An aspartate in a loop just beyond a helix stood out at this site on the DUF7344 domain-containing protein from Haladaptatus sp. W1, where it met three side chains of the starting nanobody. Structures and outcomes here were all computed, so each verdict reflects a predicted interface and no affinity was measured.

Target sequence: MNDGEHQHEAGEDTLSTAELHAVLMSEERRQVLQFFLERDESVATMNEVANHLAAPDGGFEEPERAKMALHHALLPKLADTGVLEYDSQSNRTRYRGHKRLEALLSVTSVA

Starting nanobody: EVQLVESGGGLVQAGGSLGLSCSASGLTSPPLAMGWYRQAPGKQREFVARIFIDGRTTYADTVKGRFTISRDNAKNTVYLQMNSLKPEDTAVYYCSSMLSKRDKYWGQGTLVTVSS

Here is the predicted structure of the unmutated complex.
């Protein structure tokens, strides 16, 4: 049960270990995180993220399905963690980063 | 302290090949990614190639098909094989190690000069 009365600043200090693992249980959320880790820029449009998710290695067959999932589920859930900010009006995302989450992502990779 | 040491730079004729390597020491955990950037005189540093711990690679368009990045995760070492070199590839090449998006380390650079 989340306490939403005082919004956390976007940042790295508010997630429990259980919350971090929950974020990483979704392959689609891992792919969004990977998109931002593969580039130097921190800001991306919905189209840019959706094209990544619909690439041959991605989990979506078409960019339109990826856009739906991003808008309705993936980006709002990631924004709740503070790892990124999602502006649904402009359909732009600012990646803030999260050191612990990114470290967990690296150890959950198949190597 | 984290240290990145590049080697392999030098002078090579256009059309030739050169291999770079970079070893990271002092890391507390395996880097999420390692990579190469380059900076030609009077230009901004630009991305060349990156390889993630899971083996995924990304390349700048200008080097695709000519350069190959690889890594040895056990040694925290990254390699850049540069083939079909052109004079415009002349630059100081910098190794990078990314522990997180906001926690990146850089080497001192190694000069690659491609003569025509």
């Amino acid at each position: 049960m989340n306490d939403g009365e005082h919004q956390h600043e976007a940042g790295e200090d508010t997630l429990s270990t259980a919350e971090l693992h929950a974020v990483l249980m979704s392959e689609e959320r891992r792919q969004v995180l990977q998109f931002f880790l593969e580039r130097d820029e921190s800001v991306a449009t919905m189209n840019e993220v959706a094209n990544h998710l619909a690439a041959p290695d991605g989990g979506f067959e078409e960019p339109e399905r990826a856009k739906m999932a991003l808008h309705h589920a993936l980006l709002p859930k990631l924004a709740d963690t503070g790892v990124l900010e999602y502006d649904s009006q402009s359909n732009r995302t600012r990646y803030r980063g999260h050191k612990r989450l990114e470290a967990l992502l690296s150890v959950t990779s198949v190597a | 302290e984290v240290q990145l040491v590049e080697s392999g730079g030098g002078l090579v004729q256009a059309g030739g090949s050169l291999g770079l390597s970079c070893s990271a020491s002092g890391l507390t955990s395996p880097p999420l990614a390692m990579g190469w950037y380059r900076q030609a005189p009077g230009k901004q540093r630009e991305f060349v190639a990156r390889i993630f711990i899971d083996g995924r690679t990304t390349y700048a368009d200008t080097v695709k098909g000519r350069f190959t990045i690889s890594r040895d995760n056990a040694k925290n070492t990254v390699y850049l094989q540069m083939n079909s070199l052109k004079p415009e590839d002349t630059a100081v090449y910098y190794c990078s190690s990314m522990l997180s998006k906001r926690d990146k380390y850089w080497g001192q650079g190694t000069l690659v000069t491609v003569s025509s």

Numbering runs sequentially along each chain, without an antibody numbering scheme. That aspartate, the target's Asp40, formed salt bridges with the binder's Arg50 and Lys104 and a hydrogen bond with its framework Tyr37. Each mutant was built on, and compared with, the best design so far, called the template. Swaps are always in the binder, and the residues they touch belong to the target.

## Mutant 1: all three loops

Leu32Phe + Phe52Leu + Ser100Lys changed one residue in each CDR. Leu32 had rested on the target's Ser106, Phe52 on Gln34, Leu37 and Glu38, and Ser100 on Lys99.

The combination was computed to be strongly unfavorable, and no reliable pose emerged. A new lysine beside the target's Lys99 could have been repelled, but the two changes in hydrophobic shape were also suspects.

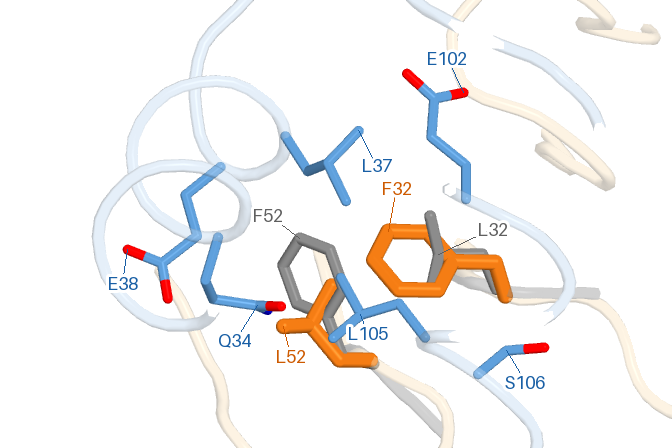
Leu32Phe and Phe52Leu are laid onto the template's pose near target Leu37, Glu38 and Ser106, with old side chains gray, new ones orange and target residues blue. Each close-up shows one of several predicted models, with close polar atoms joined by dashes; the discussion ignores those that don't recur across predictions.

## Mutant 2: around the aspartate

In Arg50Tyr + Phe52Ile + Met98Leu, the CDR2 arginine had paired with the target's Asp40 and hydrogen-bonded to the Glu38 backbone. Phe52 lay alongside, and Met98 in CDR3 touched the target's Leu37.

The prediction was very unfavorable, with no dependable placement of the binder. Tyrosine cannot form a salt bridge, which may have mattered, although its effect was not separated from the others.

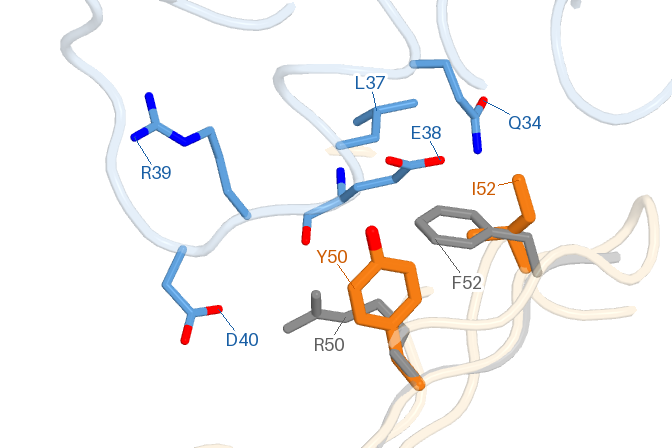
Arg50Tyr and Phe52Ile are overlaid on the template's pose beside target Leu37, Glu38 and Asp40.

## Mutant 3: basic residues of CDR3

Leu32Phe + Lys101Leu + Arg102Glu revisited the contact with the target's Ser106 and replaced two positive residues. Lys101 had hydrogen-bonded to the backbones of Phe36 and Arg39, lain against Leu37 and Tyr95, and bonded through its own backbone to Glu102. Arg102 had bonded to the Arg96 backbone.

This too was computed to be highly unfavorable, and the pose was uncertain. Making CDR3 more negative may have suited this acid-rich site poorly, though the bulkier Phe32 could also have contributed.

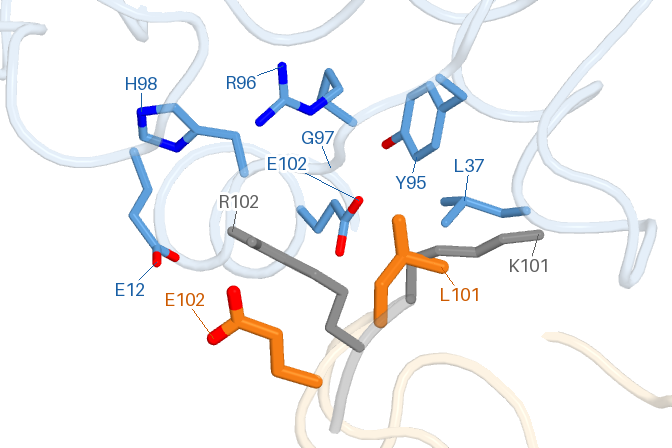
Lys101Leu and Arg102Glu are placed on the template's pose near target Tyr95, Arg96 and Glu102.

## Mutant 4: acid to amide

Asp54Asn altered a CDR2 residue that had only grazed the target's Ser109.

The swap was computed to be favorable, and this mutant became the template. Asn54 brushed Ser106, Thr108 and Val110, while the binder's Arg56 gained contact with Gln34. Such light contacts explained little. Plausibly, a neutral amide that can donate hydrogen bonds suited the target's backbone carbonyls better than a carboxylate did.

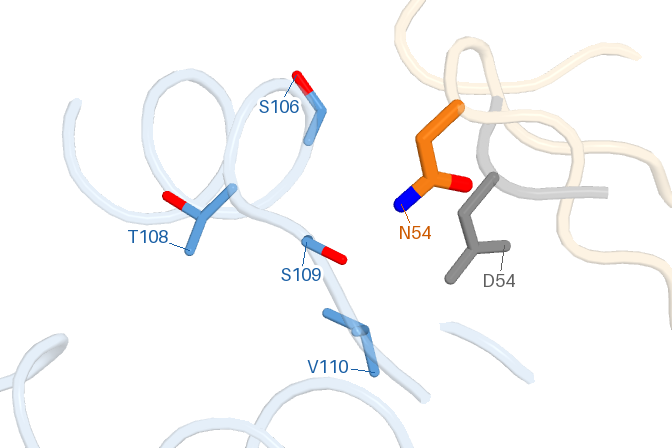
Asp54Asn is shown beside target Ser106, Thr108, Ser109 and Val110.

## Mutant 5: facing the glutamate

Arg56Asn + Thr58Ser + Met98Leu shortened three side chains. Arg56 had lain against the target's Gln34 and formed salt bridges with Glu38 and Asp57. Thr58 also touched Glu38, while Met98 now barely reached Leu37.

The computed effect was strongly unfavorable, leaving no trustworthy pose. Asparagine lacks arginine's reach and charge, so lost ion pairs were one possible cause.

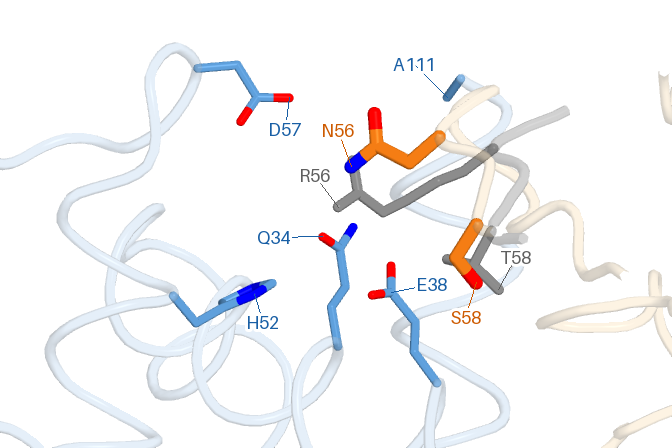
Arg56Asn and Thr58Ser appear with target Gln34, Glu38 and Asp57.

## Mutant 6: two acids and a ring

Thr58Asp + Met98Phe + Asp103Glu replaced the threonine resting on the target's Glu38, along with two residues in faint contact with Leu37 and Lys99, respectively.

The set was predicted to be very unfavorable, again without a credible pose. Asp58 would have put one negative charge beside another, and Phe98 may have crowded the interface, but neither was tested alone.

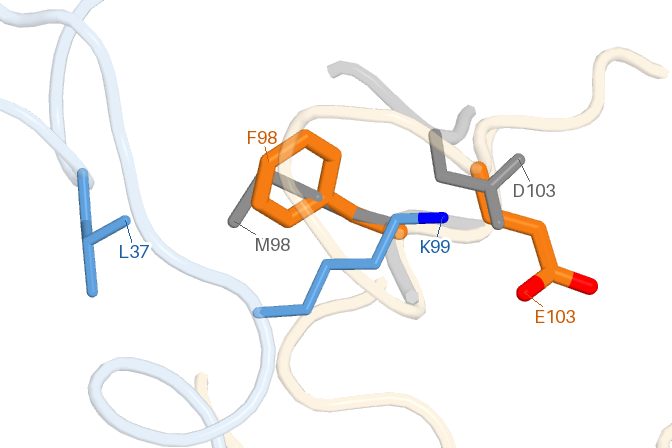
Met98Phe and Asp103Glu are superimposed on the template's pose near target Leu37 and Lys99.

## Mutant 7: moving branch points

Leu32Ile + Ile53Leu + Thr57Ala made modest changes of shape. In this template, Leu32 touched the target's Leu37, Glu102 and Ser106, Ile53 touched Ser106, and Thr57 had no lasting partner.

Together they were computed to be favorable, and all three joined Asn54 in the new template. Ile32 kept the same partners, Leu53 additionally reached Val107, and Ala57 stayed clear of the target. The binder's Asn54 gained a backbone-to-backbone hydrogen bond with Ser106 and a bond to the Thr108 backbone, while its Arg102 lost a salt bridge to Glu12. CDR2 seemingly settled more snugly against the helix end, though no single swap could be credited.

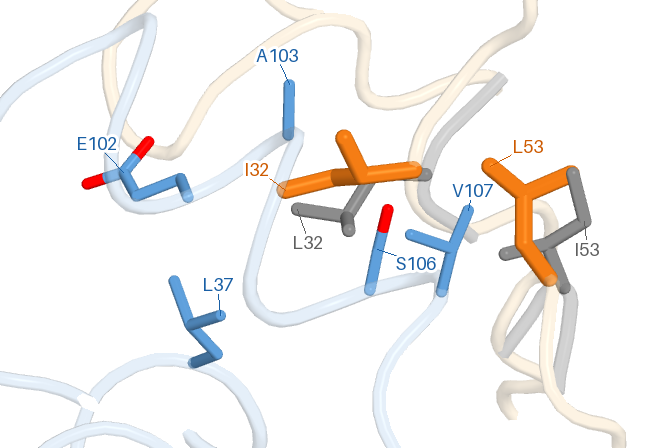
Leu32Ile and Ile53Leu are shown against target Leu37, Glu102, Ser106 and Val107.

## Mutant 8: lysine to valine

Lys101Val replaced a side chain that bonded to the backbones of the target's Phe36, Arg39 and Glu41 and lay against Tyr95.

The swap was computed to be roughly neutral and was not carried forward. Val101 nestled against Leu37, Tyr95 and Glu102, keeping the backbone bond to Glu102. Elsewhere, the binder's Asn54 traded its Thr108 bond for contact with Val110. Nonpolar packing apparently made up for the lysine's hydrogen bonds.

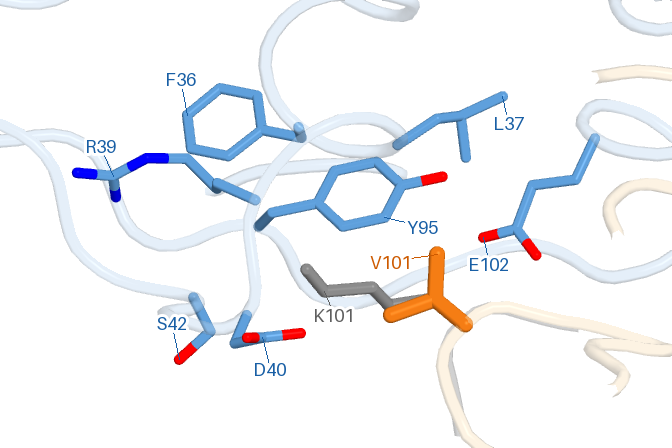
Lys101Val is drawn among target Phe36, Leu37, Arg39, Tyr95 and Glu102.

## Mutant 9: three smaller side chains

Phe52Leu + Thr58Ser + Arg102Asn trimmed two residues touching the target's Glu38, of which Phe52 also covered Leu37. Arg102 had bonded to the backbone of the target's Arg96, close to its like charge.

Computation rated the trio strongly unfavorable. Leu52 touched Gln34 and Glu38 but left Leu37, Ser58 hardly reached Glu38, and Asn102 kept the backbone bond. The binder's Asn54 lost both hydrogen bonds. Looser CDR2 packing probably outweighed any relief from charge repulsion.

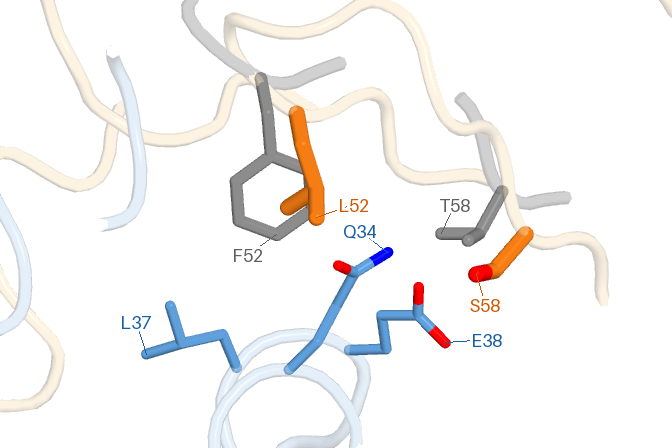
Phe52Leu and Thr58Ser face target Gln34, Leu37 and Glu38.

## Mutant 10: shifting the charge

Asn54Asp + Met98Leu + Lys101Glu changed the residue bonded to the target's Ser106 and Thr108, the methionine grazing Leu37, and the lysine bonded to the backbone around Arg39.

The result was computed to be highly unfavorable, with no convincing pose. Both new carboxylates would have faced backbone carbonyls without hydrogens to donate, a likely but unisolated penalty.

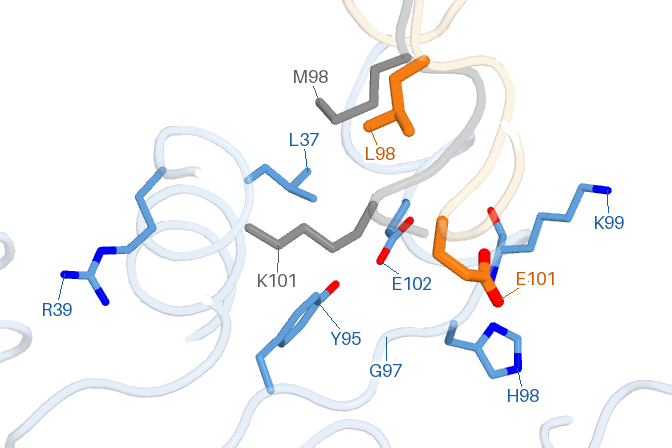
Lys101Glu and Met98Leu are laid onto the template's pose near target Leu37, Arg39, Tyr95 and Glu102.

## Mutant 11: ring to branched chain

Phe52Leu, now alone, replaced the ring lying across the target's Leu37 and Glu38.

It was computed to be strongly unfavorable. Leu52 only skimmed those residues, and the binder also lost contacts from Asn54 to Thr108, Thr58 to Glu38, and Lys101 to Glu41. In this template, the broad ring seemingly helped seat its neighbors. This swap alone could have accounted for the outcome of mutant 9.

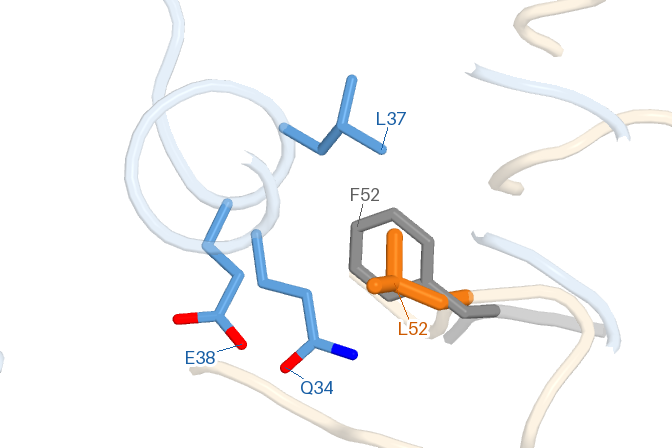
Phe52Leu is shown with target Gln34, Leu37 and Glu38.

## Mutant 12: across the site

Asn54Asp + Lys101Ile + Lys104Arg altered the hydrogen-bonding partner of the target's Ser106 and Thr108, the lysine beside Tyr95, and the lysine paired with Asp40.

The modelled effect was very unfavorable, and the pose shifted. Asp54 kept the backbone bond to Ser106 but lost Thr108. Ile101 packed much as valine had, and Arg104 retained the salt bridge while adding a bond to the Arg39 backbone. However, the binder's Ile32 left Leu37 and Glu102, and its Leu53 left Ser106. Given mutant 4, the restored aspartate was a reasonable suspect.

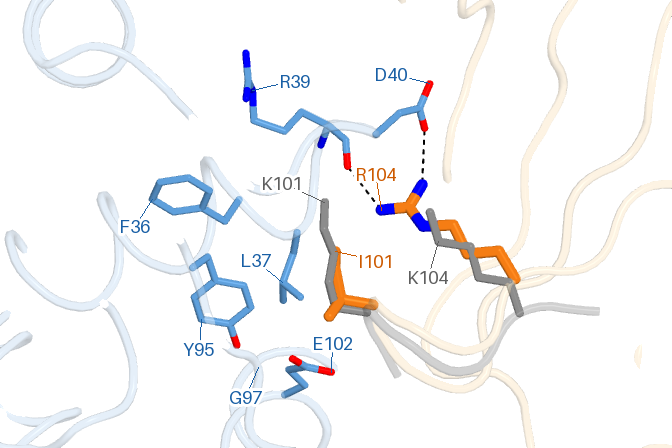
Lys101Ile and Lys104Arg appear near target Leu37, Arg39, Asp40 and Tyr95.

## Mutant 13: two arginines and a lysine

Arg50Lys + Arg56Leu + Lys101Val repeated the valine swap beside the target's Tyr95 and replaced the arginines paired with Asp40 and Glu38, respectively. Arg56 had also touched Gln34 and bonded to the Ala111 backbone.

This mutant was computed to be unfavorable. Lys50 bonded only to the Leu37 backbone, Leu56 kept only Gln34, and Val101 touched Tyr95 and Glu102. Since valine alone had been neutral, the two lost salt bridges were the likelier cause.

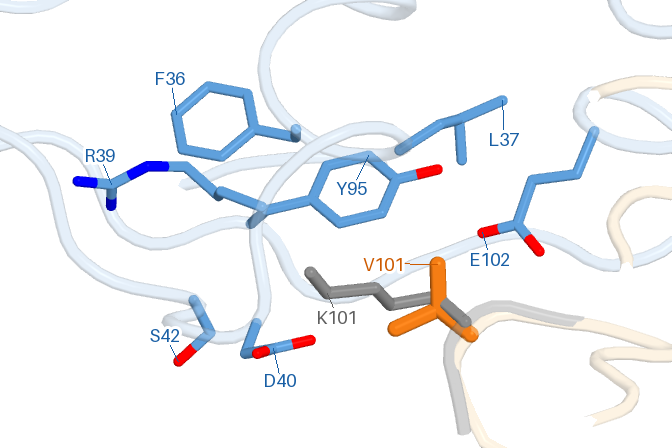
Lys101Val is pictured among target Leu37, Arg39, Tyr95 and Glu102.

## Mutant 14: adding a hydroxyl

Phe52Tyr extended the ring that covered the target's Leu37 and Glu38.

The prediction was strongly unfavorable. Tyr52 hydrogen-bonded to both residues' backbones but stopped packing against Leu37. The binder's Tyr37 lost its packing on Asp40, although its Asp103 gained a salt bridge to Lys99. Accommodating the hydroxyl may have cost more in fit than the new bonds returned.

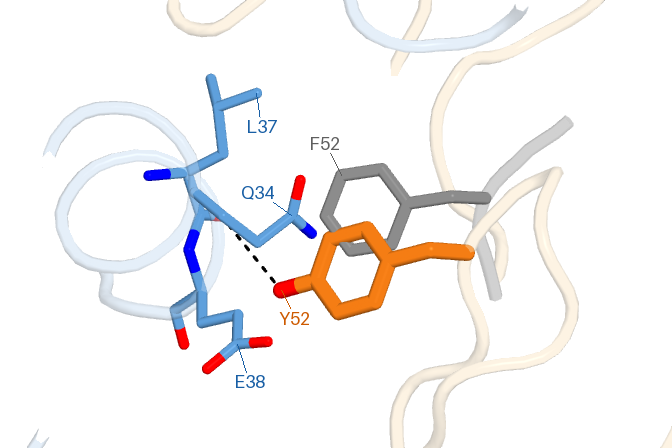
Phe52Tyr is drawn against target Gln34, Leu37 and Glu38.

## Mutant 15: redistributing bulk

Phe52Ile + Leu53Trp + Arg56Lys removed the ring over the target's Leu37 and Glu38, enlarged the residue touching Ser106 and Val107, and exchanged the base paired with Glu38.

The computed effect was about neutral, so the template stayed. Ile52 touched Gln34 and Glu38, Trp53 spread over Gln34, Leu37, Leu105 and Ser106, and Lys56 preserved the salt bridge. The binder's Asn54 traded its two hydrogen bonds for one to Gln34. Tryptophan may have compensated by taking over coverage of Leu37.

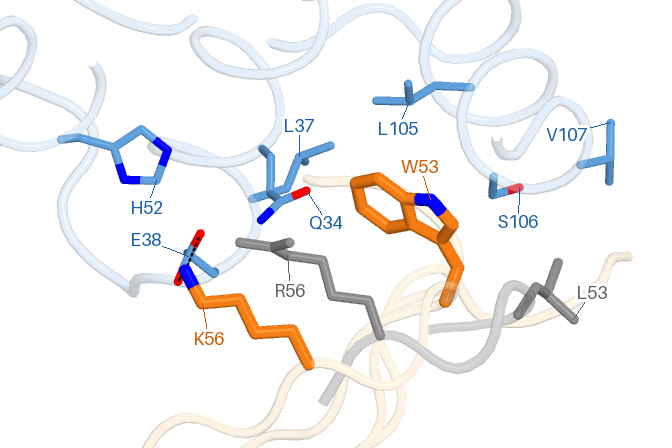
Arg56Lys and Leu53Trp are shown with target Gln34, Leu37, Glu38, Leu105 and Ser106.

## Mutant 16: amide to ring

Asn54Phe replaced the residue hydrogen-bonded to the target's Ser106 and Thr108.

It was computed to be unfavorable. Phe54 leaned on Val107 and made neither bond, and the binder's Leu53 lost Ser106. The ring probably kept the loop from approaching the target's backbone closely.

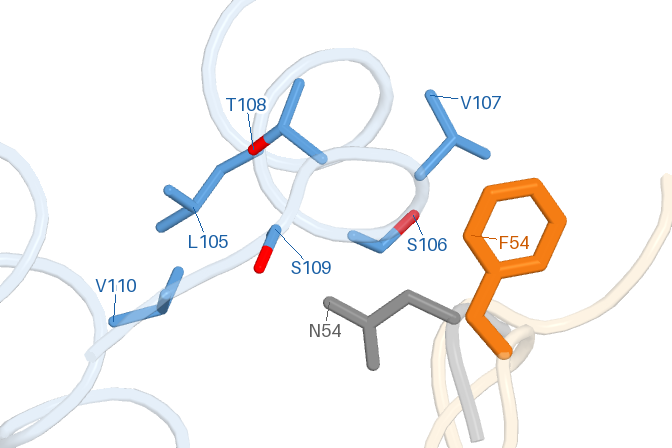
Asn54Phe sits beside target Ser106, Val107 and Thr108.

## Mutant 17: arginine to serine

Arg56Ser shortened the side chain that touched the target's Gln34, paired with Glu38 and bonded to the Ala111 backbone.

The swap was predicted to be unfavorable. Ser56 scarcely reached Glu38, suggesting that length and positive charge mattered here, consistent with the asparagine, leucine and lysine mutants.

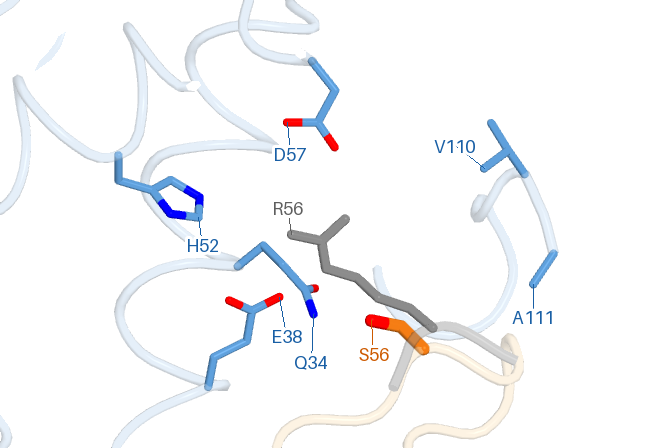
Arg56Ser is shown near target Gln34, Glu38 and Ala111.

## What the predictions favor

The best design was mutant 7, carrying Leu32Ile + Ile53Leu + Asp54Asn + Thr57Ala. It was computed to be far more favorable than the start, with moderate confidence in its interface.

Final nanobody: EVQLVESGGGLVQAGGSLGLSCSASGLTSPPIAMGWYRQAPGKQREFVARIFLNGRATYADTVKGRFTISRDNAKNTVYLQMNSLKPEDTAVYYCSSMLSKRDKYWGQGTLVTVSS

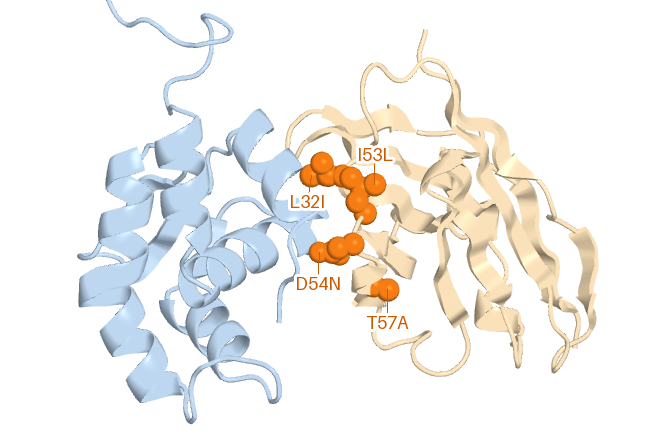
The final complex shows the target in pale blue and the binder in pale orange, with side chains that differ from the start as orange spheres.

The predictions favor positive side chains facing the target's acids: the binder's Arg50 and Lys104 around Asp40, supported by Tyr37, and a long basic residue at 56 for Glu38. They favor nonpolar coverage of the target's Leu37, supplied by Phe52 and Ile32, with Trp53 a possible alternative alongside Ile52. At the helix end around the target's Ser106, they favor Leu53 next to a small, neutral hydrogen-bonding residue, Asn54. Binder position 101 accepted either lysine's hydrogen bonds or valine's packing.

The swaps to avoid in this template are leucine or tyrosine at 52, aspartate or phenylalanine at 54, and serine at 56. New acids at 58, 101 or 102 also look risky, although they were tested only in combinations.